# Side-chain replacements in a nanobody modeled against a Ciona UPAR/Ly6 protein

## The starting design and its pose

The starting design was a 112-residue nanobody (VHH) directed at a UPAR/Ly6 domain-containing protein from Ciona intestinalis. The target sequence may represent a single domain of that protein. All structures were modeled, and every statement about binding is a prediction drawn from those models, with nothing measured.

Target sequence: MYLNYFVRPPRRGLRCLVCYKARSHEECEATGTIKRCLRNEQQCATDIRTLNWGRKEITKYCKQEAACLNERKQNPVDCRNNGPNKLCRCCCGSDLCNMDATLCTGSI

Starting nanobody sequence: EVQLVESGGGLVQAGGSLRLSCVASGITTNSDYMAWYRQPPGNERDWVATIYDDLTGYADSVKGRFTVSRDNAKNTLYLQMNSLEPEDTATYYCWDKHNRIWGQGTLVTVSS

Folding the sequences together gives this model.
């Protein structure tokens, strides 16, 4: 049986900006790279961690959709204005979409 | 030294179109990653579109209305802006990642 003979062509992999612990969105783009995500990674992610004295750590990467859905439920707790070590996690589903800082402002 | 010079901005009525140009001059050998940003009056600079080789990406607010393209023979990056809205009013900047430089900006004003 040649069932795999009729498998749909794979979609072109989602492309996301990737950077690790940048101090700003601008630094992330300047130092980061565009990566083709794995097949099970259907989202681009941005994590914004606010540290002491308002310093930010911004990490961008490819992420699985299931993780994004779980994290949306966690943001009301983790991305609080008053919490120490605040962590805001944002996802989007189109090529290079995590370049758009307006989709993840670092607060609710 | 590499310089980027934007042009093509101006006043246009809502629903209109403009084409912005960004001409790169000087010695540049790897301008395969370029982008358009815009800064609305009194606001921060926002990402609009990126072109990286044959890959393009757009902010949700402009998707379907704006098209980024490049003419390598002219070292020129373009932004075709259709169906303009008053919310598109901003100074538009081009950016070259390899050289880490910004242009001076070109103002687009969309009247209602």
């Amino acid at each position: 049986m040649y069932l795999n003979y009729f498998v749909r062509p794979p979609r072109r992999g989602l492309r996301c900006l990737v950077c690790y612990k940048a101090r700003s969105h601008e630094e992330c783009e300047a130092t980061g790279t565009i990566k083709r995500c794995l097949r099970n990674e259907q989202q681009c992610a941005t994590d914004i961690r606010t540290l002491n004295w308002g310093r930010k750590e911004i990490t961008k990467y490819c992420k699985q959709e299931a993780a994004c859905l779980n994290e949306r439920k966690q943001n009301p707790v983790d991305c609080r204005n008053n919490g120490p070590n605040k962590l805001c996690r944002c996802c989007c589903g189109s090529d290079l979409c995590n370049m758009d800082a307006t989709l993840c402002t670092g607060s609710i | 030294e590499v310089q980027l010079v934007e042009s093509g901005g101006g006043l246009v009525q809502a629903g209109g179109s403009l084409r912005l140009s960004c001409v790169a001059s000087g010695i540049t050998t790897n301008s395969d990653y370029m982008a358009w940003y815009r800064q609305p009056p009194g606001n921060e600079r926002d990402w609009v579109a990126t072109i990286y080789d044959d890959l393009t990406g757009y902010a949700d607010s402009v998707k379907g209305r704006f098209t980024v393209s490049r003419d390598n023979a002219k070292n020129t990056l373009y932004l075709q802006m259709n169906s303009l809205e008053p919310e598109d009013t901003a100074t538009y900047y081009c950016w070259d990642k390899h050289n880490r430089i910004w242009g001076q900006g070109t103002l687009v004003t969309v009247s209602s």

Residues are numbered sequentially along each chain, without an antibody numbering scheme.

The nanobody sat across two neighboring areas of the target. The first was the stretch from helical E29 and A30 into loop residue G32. Binder Y33 in CDR1 and framework Y37 both hydrogen-bonded to target E29. From CDR3, W95 lay against target E29 and A30, K97 hydrogen-bonded to the backbone of E29 and G32, and R100 to the backbone of A30.

The second area centered on the nonpolar target residues I34, L96 and M99. Binder Y33 reached I34 and M99, while in CDR2, T50 rested on L96 and M99, Y52 on I34, and L55 among R15, I34, D95 and L96. From the framework, W47 covered target M99 and D100, and K63 hydrogen-bonded to target S94.

Each step made one or two replacements in the reference, meaning the best design so far, and was compared with it.

## The CDR2 loop and CDR3 position 97

Step 1 combined L55V in CDR2 with K97Y in CDR3, and the predicted effect was strongly negative. The variant could not be placed reliably on the target, so its contacts were unknown. Valine shortened the side chain that had spanned target R15, I34, D95 and L96, and tyrosine removed the amine that had bonded to the E29 and G32 backbone. Either change could have been responsible.

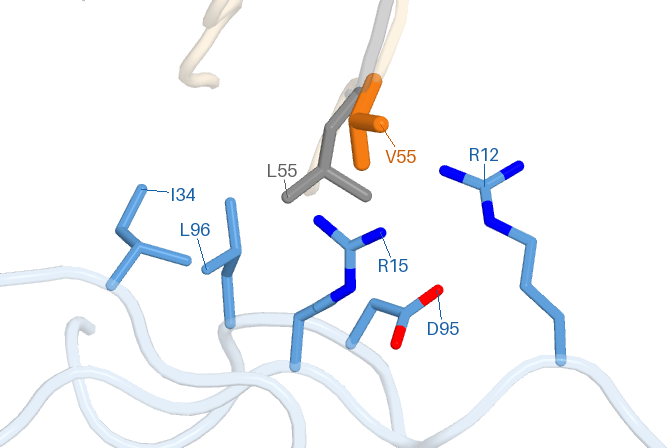
L55V laid onto the earlier pose near target R15, I34, D95 and L96, with the old side chain in gray, the new one in orange and target residues in blue. In every panel, a dashed line is a polar contact in that particular model; some don't hold up in repeat predictions, and the text doesn't count them.

Step 2 made L55V alone and came out far behind in the prediction, again without a dependable pose. The valine was therefore sufficient for a large predicted loss. It is hydrophobic like leucine, but it is one carbon shorter and branches next to the backbone, so it may have fallen short of target I34 and L96.

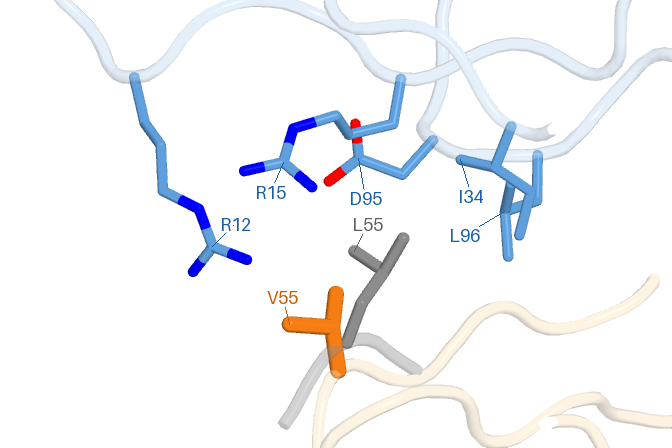
L55V placed on the earlier pose, with target R12, R15, I34, D95 and L96.

In step 3, K97R gave a much poorer predicted binder. Arginine kept the positive charge and, like lysine, can donate hydrogen bonds to backbone carbonyls such as those of target E29 and G32. Its end group is broader, which may not have suited these particular surroundings, but the modeled complex was too uncertain to show a cause.

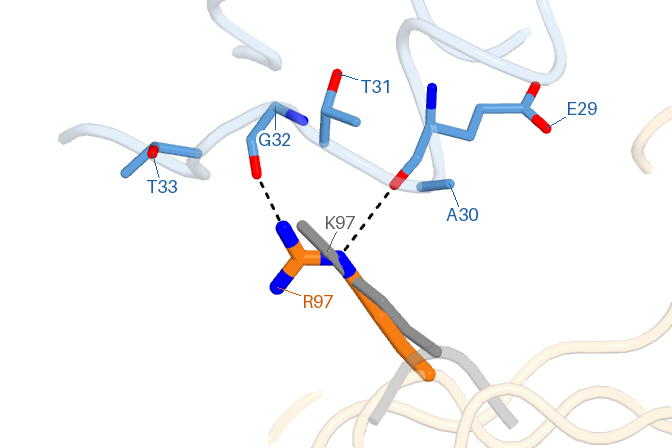
K97R beside the target stretch from E29 to T33.

L55T, in step 4, was predicted to be highly damaging, and no trustworthy binding arrangement emerged. Threonine has roughly the shape of valine, with a hydroxyl in place of one methyl group. It plausibly shared valine's lack of reach while offering less nonpolar surface to target I34 and L96.

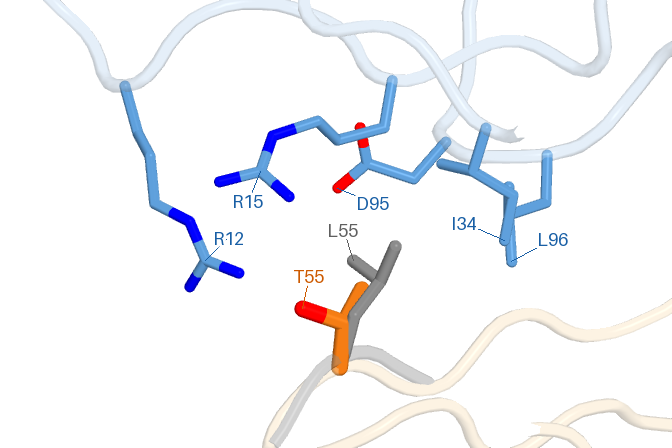
L55T superimposed on the earlier pose, facing target R15, I34, D95 and L96.

Step 5 paired Y52W with L55R, both in CDR2, and was expected to hurt badly. Its position on the target remained unresolved. Tryptophan enlarged the ring that had rested on target I34. Arginine put a charge where leucine had met nonpolar surface, near the acidic target D95 but also near the basic R15. Crowding and charge repulsion were both possible, and the two replacements could not be judged separately.

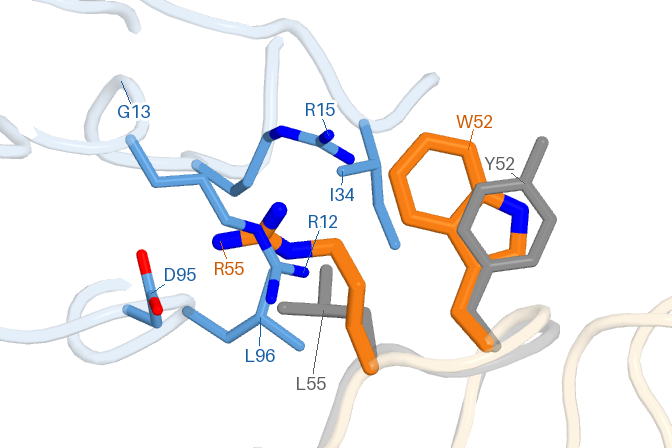
Y52W and L55R laid onto the earlier pose near target R15, I34, D95 and L96.

## CDR1 and the edge of CDR2

For Y33D in CDR1, step 6, the predicted effect was strongly negative. The tyrosine had linked the two areas of the site, hydrogen-bonding to target E29 while lying against E29, I34 and M99. No reliable pose was obtained with aspartate. The likely explanation was that it removed the large side chain covering those residues and brought a negative charge close to that of E29.

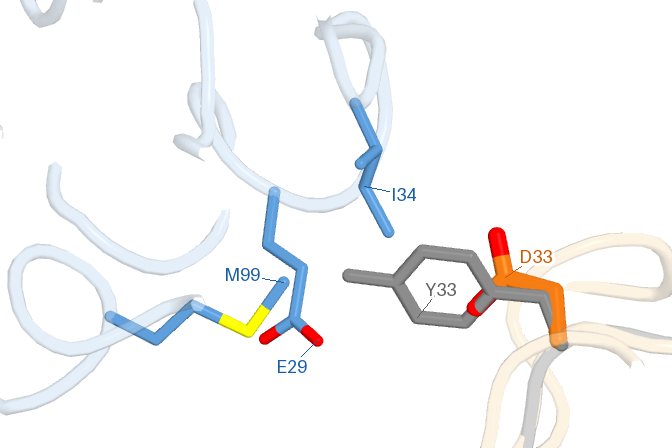
Y33D set into the earlier pose, with target E29, I34 and M99.

Step 7 introduced D54E in CDR2 together with K97W in CDR3, and the pair fell far behind in the prediction. Binder D54 had made no consistent contact with the target, whereas K97 had bonded to the E29 and G32 backbone. A rigid indole would be a poor substitute for a flexible, charged donor there. With no convincing pose and D54E never tested alone, however, the loss could not be assigned to the tryptophan.

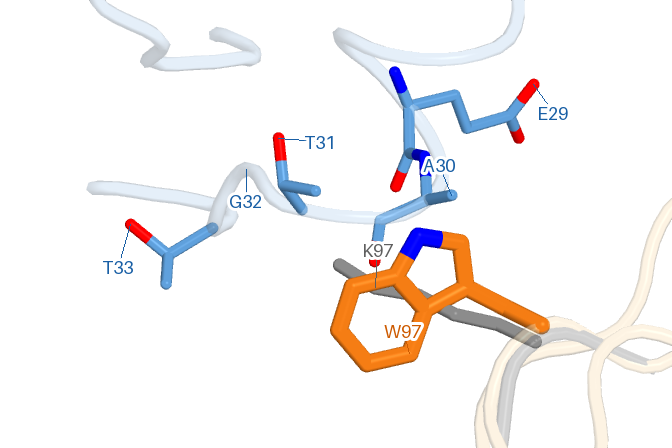
K97W overlaid on the earlier pose along target E29, A30, T31, G32 and T33.

A35M in CDR1, step 8, produced a far poorer predicted binder whose placement was uncertain. The alanine had only grazed target E29, and it lay between binder Y33 and Y37, which both hydrogen-bonded to that glutamate. The much longer methionine may have intruded on the space E29 occupied. A light contact did not necessarily mean there was room to fill.

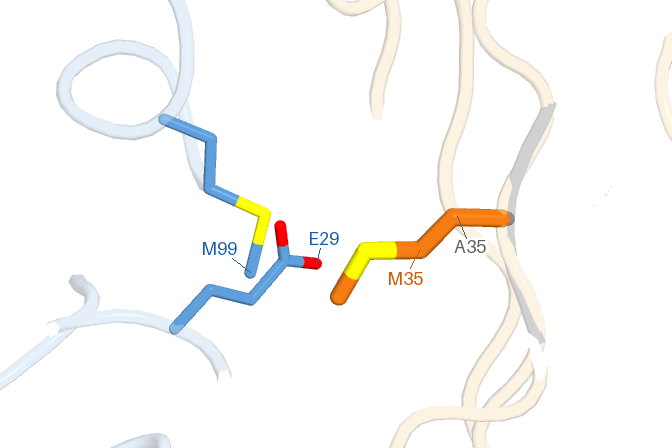
A35M laid onto the earlier pose next to target E29 and M99.

Step 9 reversed a charge in CDR2 with D54K, which was predicted to be very damaging. The aspartate had no persistent partner on the target and the variant had no credible pose, so the contacts did not explain the result. An indirect effect on loop shape or local charge was possible.

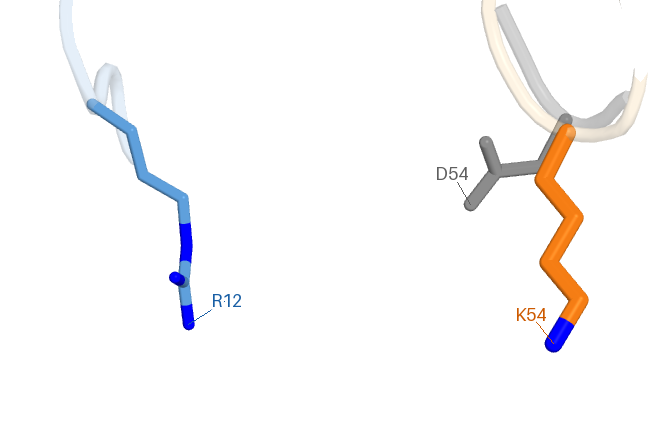
D54K shown with target R12.

## CDR3 against target E29 and A30

Step 10, W95R, came out behind in the prediction, though by less than the preceding variants. The tryptophan had lain against target E29 and A30. The arginine instead formed a salt bridge with E29, and binder K97 gained one as well. Meanwhile, binder Y33 lost both its hydrogen bond and its packing with E29, and K97 lost its bond to the E29 backbone. The new charge pairs apparently did not repay the lost aromatic cover and the rearrangement around the glutamate.

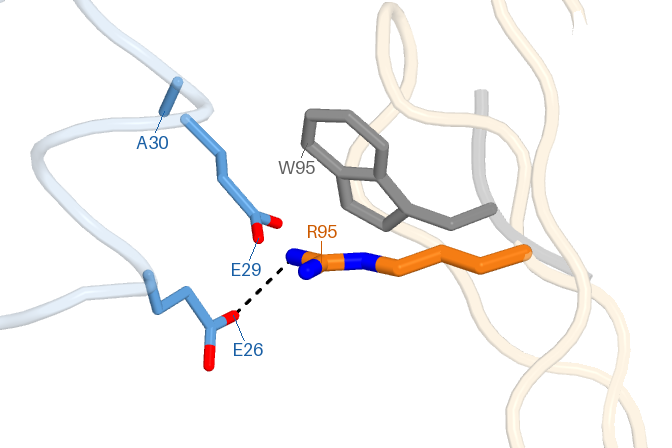
W95R with target E26, E29 and A30.

In step 11, H98N and R100K were made together and were expected to hurt severely. Binder H98 had not touched the target consistently, while R100 had hydrogen-bonded to the A30 backbone. Lysine kept the charge but has less reach and fewer donor groups, which may have weakened that bond. The variant yielded no dependable pose, and a contribution from H98N could not be excluded.

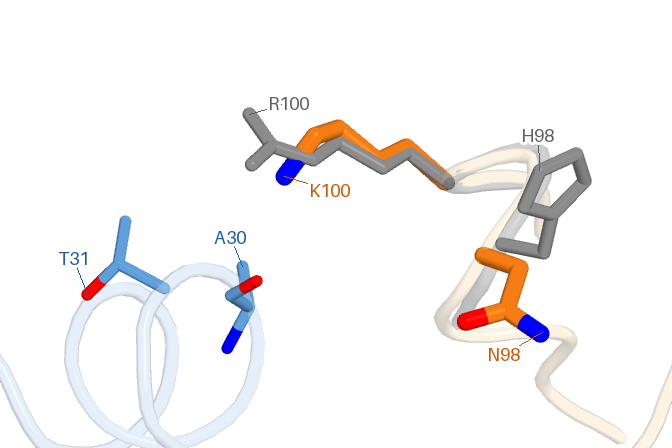
H98N and R100K placed on the earlier pose near target A30 and T31.

## CDR2 beside target I34 and L96

Step 12 made the replacement Y52V, and the predicted effect was positive. The tyrosine had packed against target I34, whereas the valine only brushed it, and binder Y33 also lost its contact with target M99. These reduced contacts did not account for the gain. One possibility was that a smaller side chain let the neighboring loops settle more comfortably. The variant carrying V52 became the reference.

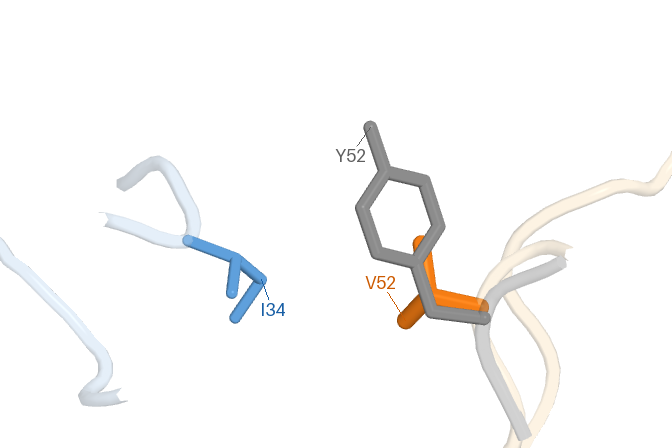
Y52V next to target I34.

Step 13 added L55Y and T56P to that reference and gave a much poorer predicted binder. In the reference, L55 lay against target R15, D95 and L96, and T56 lightly touched D95 and L96. Tyrosine may have been too bulky for the leucine's place, while proline restricts the backbone and could have reshaped CDR2. No reliable pose was available to distinguish these effects.

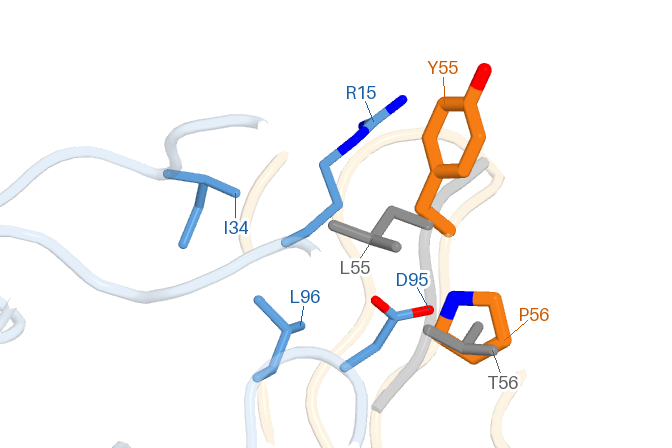
L55Y and T56P laid onto the earlier pose, with target R15, I34, D95 and L96.

## Position 33 and the neighboring CDR3 contacts

Step 14 combined Y33W with K97R and was predicted to be advantageous. The tryptophan gave up tyrosine's hydrogen bond and packing with target E29, but it kept I34, recovered M99 and reached L17. The arginine retained the backbone bonds to target E29 and G32 and added one to A30. Elsewhere, binder V52 now packed against I34, and R100 both rested on A30 and regained the bond to its backbone seen in the starting design.

Wider nonpolar coverage and fuller backbone bonding offered a reasonable explanation, although neither replacement could be credited alone. K97R had been strongly unfavorable in step 3, alongside Y33 and Y52, so its predicted effect appeared to depend on the surrounding residues. The design with W33, V52 and R97 became the reference.

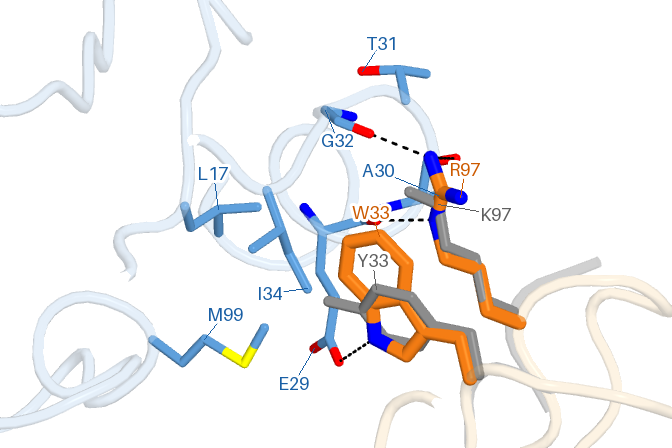
Y33W and K97R with target L17, E29, A30, G32, I34 and M99.

With W33R and R100K, step 15 came out behind in the prediction. R33 formed a salt bridge with target E29, bonded to the E29 and G32 backbone and still touched I34, but it no longer covered L17 or M99. K100 made only glancing contact with target A30 and lacked the arginine's backbone bond. Binder W95 gained a hydrogen bond to E29 as Y37 lost its own. As in step 10, a new salt bridge seemed not to offset the contacts given up, though here the loss could have come from either replacement.

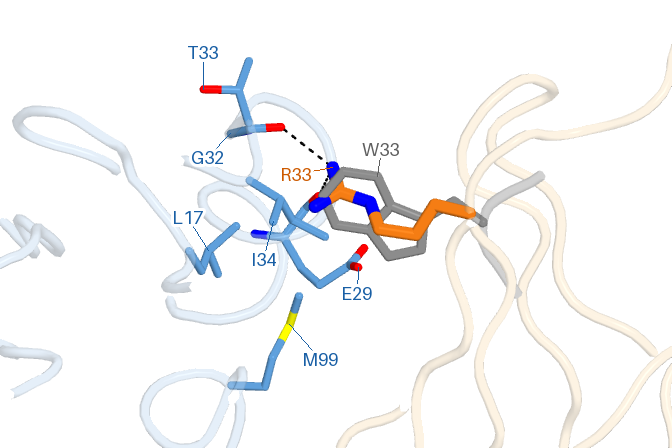
W33R with target L17, E29, G32, I34 and M99.

In step 16, W33H alone was predicted to be highly damaging. Where tryptophan had packed against target L17, I34 and M99, histidine only skimmed E29, I34 and M99. Its ring is smaller and more polar, which suggested that this position needed size and nonpolar surface as well as aromatic character.

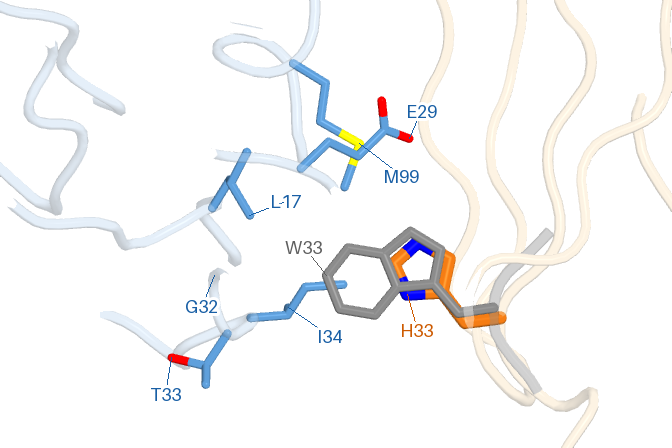
W33H among target L17, E29, I34 and M99.

## The resulting interface

The best design overall came from step 14 and carried Y33W, Y52V and K97R. It was a far better predicted binder than the starting design, although confidence in its modeled interface was only moderate.

Final nanobody sequence: EVQLVESGGGLVQAGGSLRLSCVASGITTNSDWMAWYRQPPGNERDWVATIVDDLTGYADSVKGRFTVSRDNAKNTLYLQMNSLEPEDTATYYCWDRHNRIWGQGTLVTVSS

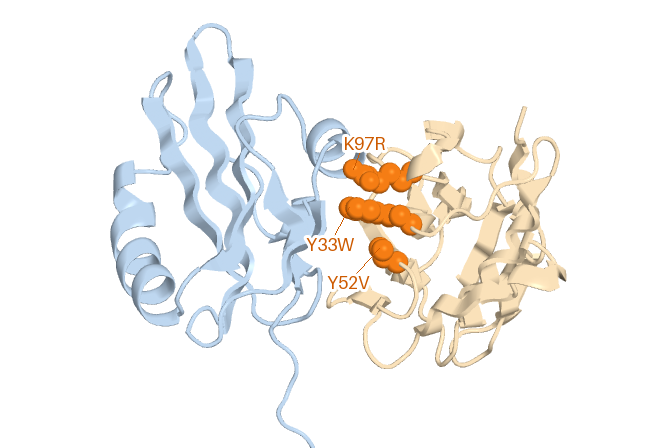
The whole final complex, with the target in pale blue, the binder in pale orange and the side chains that differ from the start as orange spheres.

## What the predictions favored at this site

Over the target's nonpolar patch, the predictions favored a large aromatic at binder position 33, with tryptophan spanning L17, I34 and M99 in the best design. Beside it, they preferred the small valine to tyrosine at position 52. Position 55 was best left as leucine, fitted among target R15, I34, D95 and L96, since shorter side chains were unfavorable alone and larger ones appeared only in unfavorable pairs.

Along target E29 to G32, the predictions favored W95 lying over E29 and A30, with long, basic donors at positions 97 and 100 bonding to the backbone. Arginine at 97 was favored only in the company of W33 and V52. Binder Y37, W47, T50 and K63 supplied further contacts with target E29, S94, L96, M99 and D100, but they were never varied.

The predictions argued against small or charged side chains at position 33, methionine at 35, lysine at 54, and trading aromatic packing for a salt bridge to target E29. Aromatics at 97, lysine at 100 and proline at 56 also occurred only in poorer predicted binders, though always with a second replacement, so the case against them was less certain.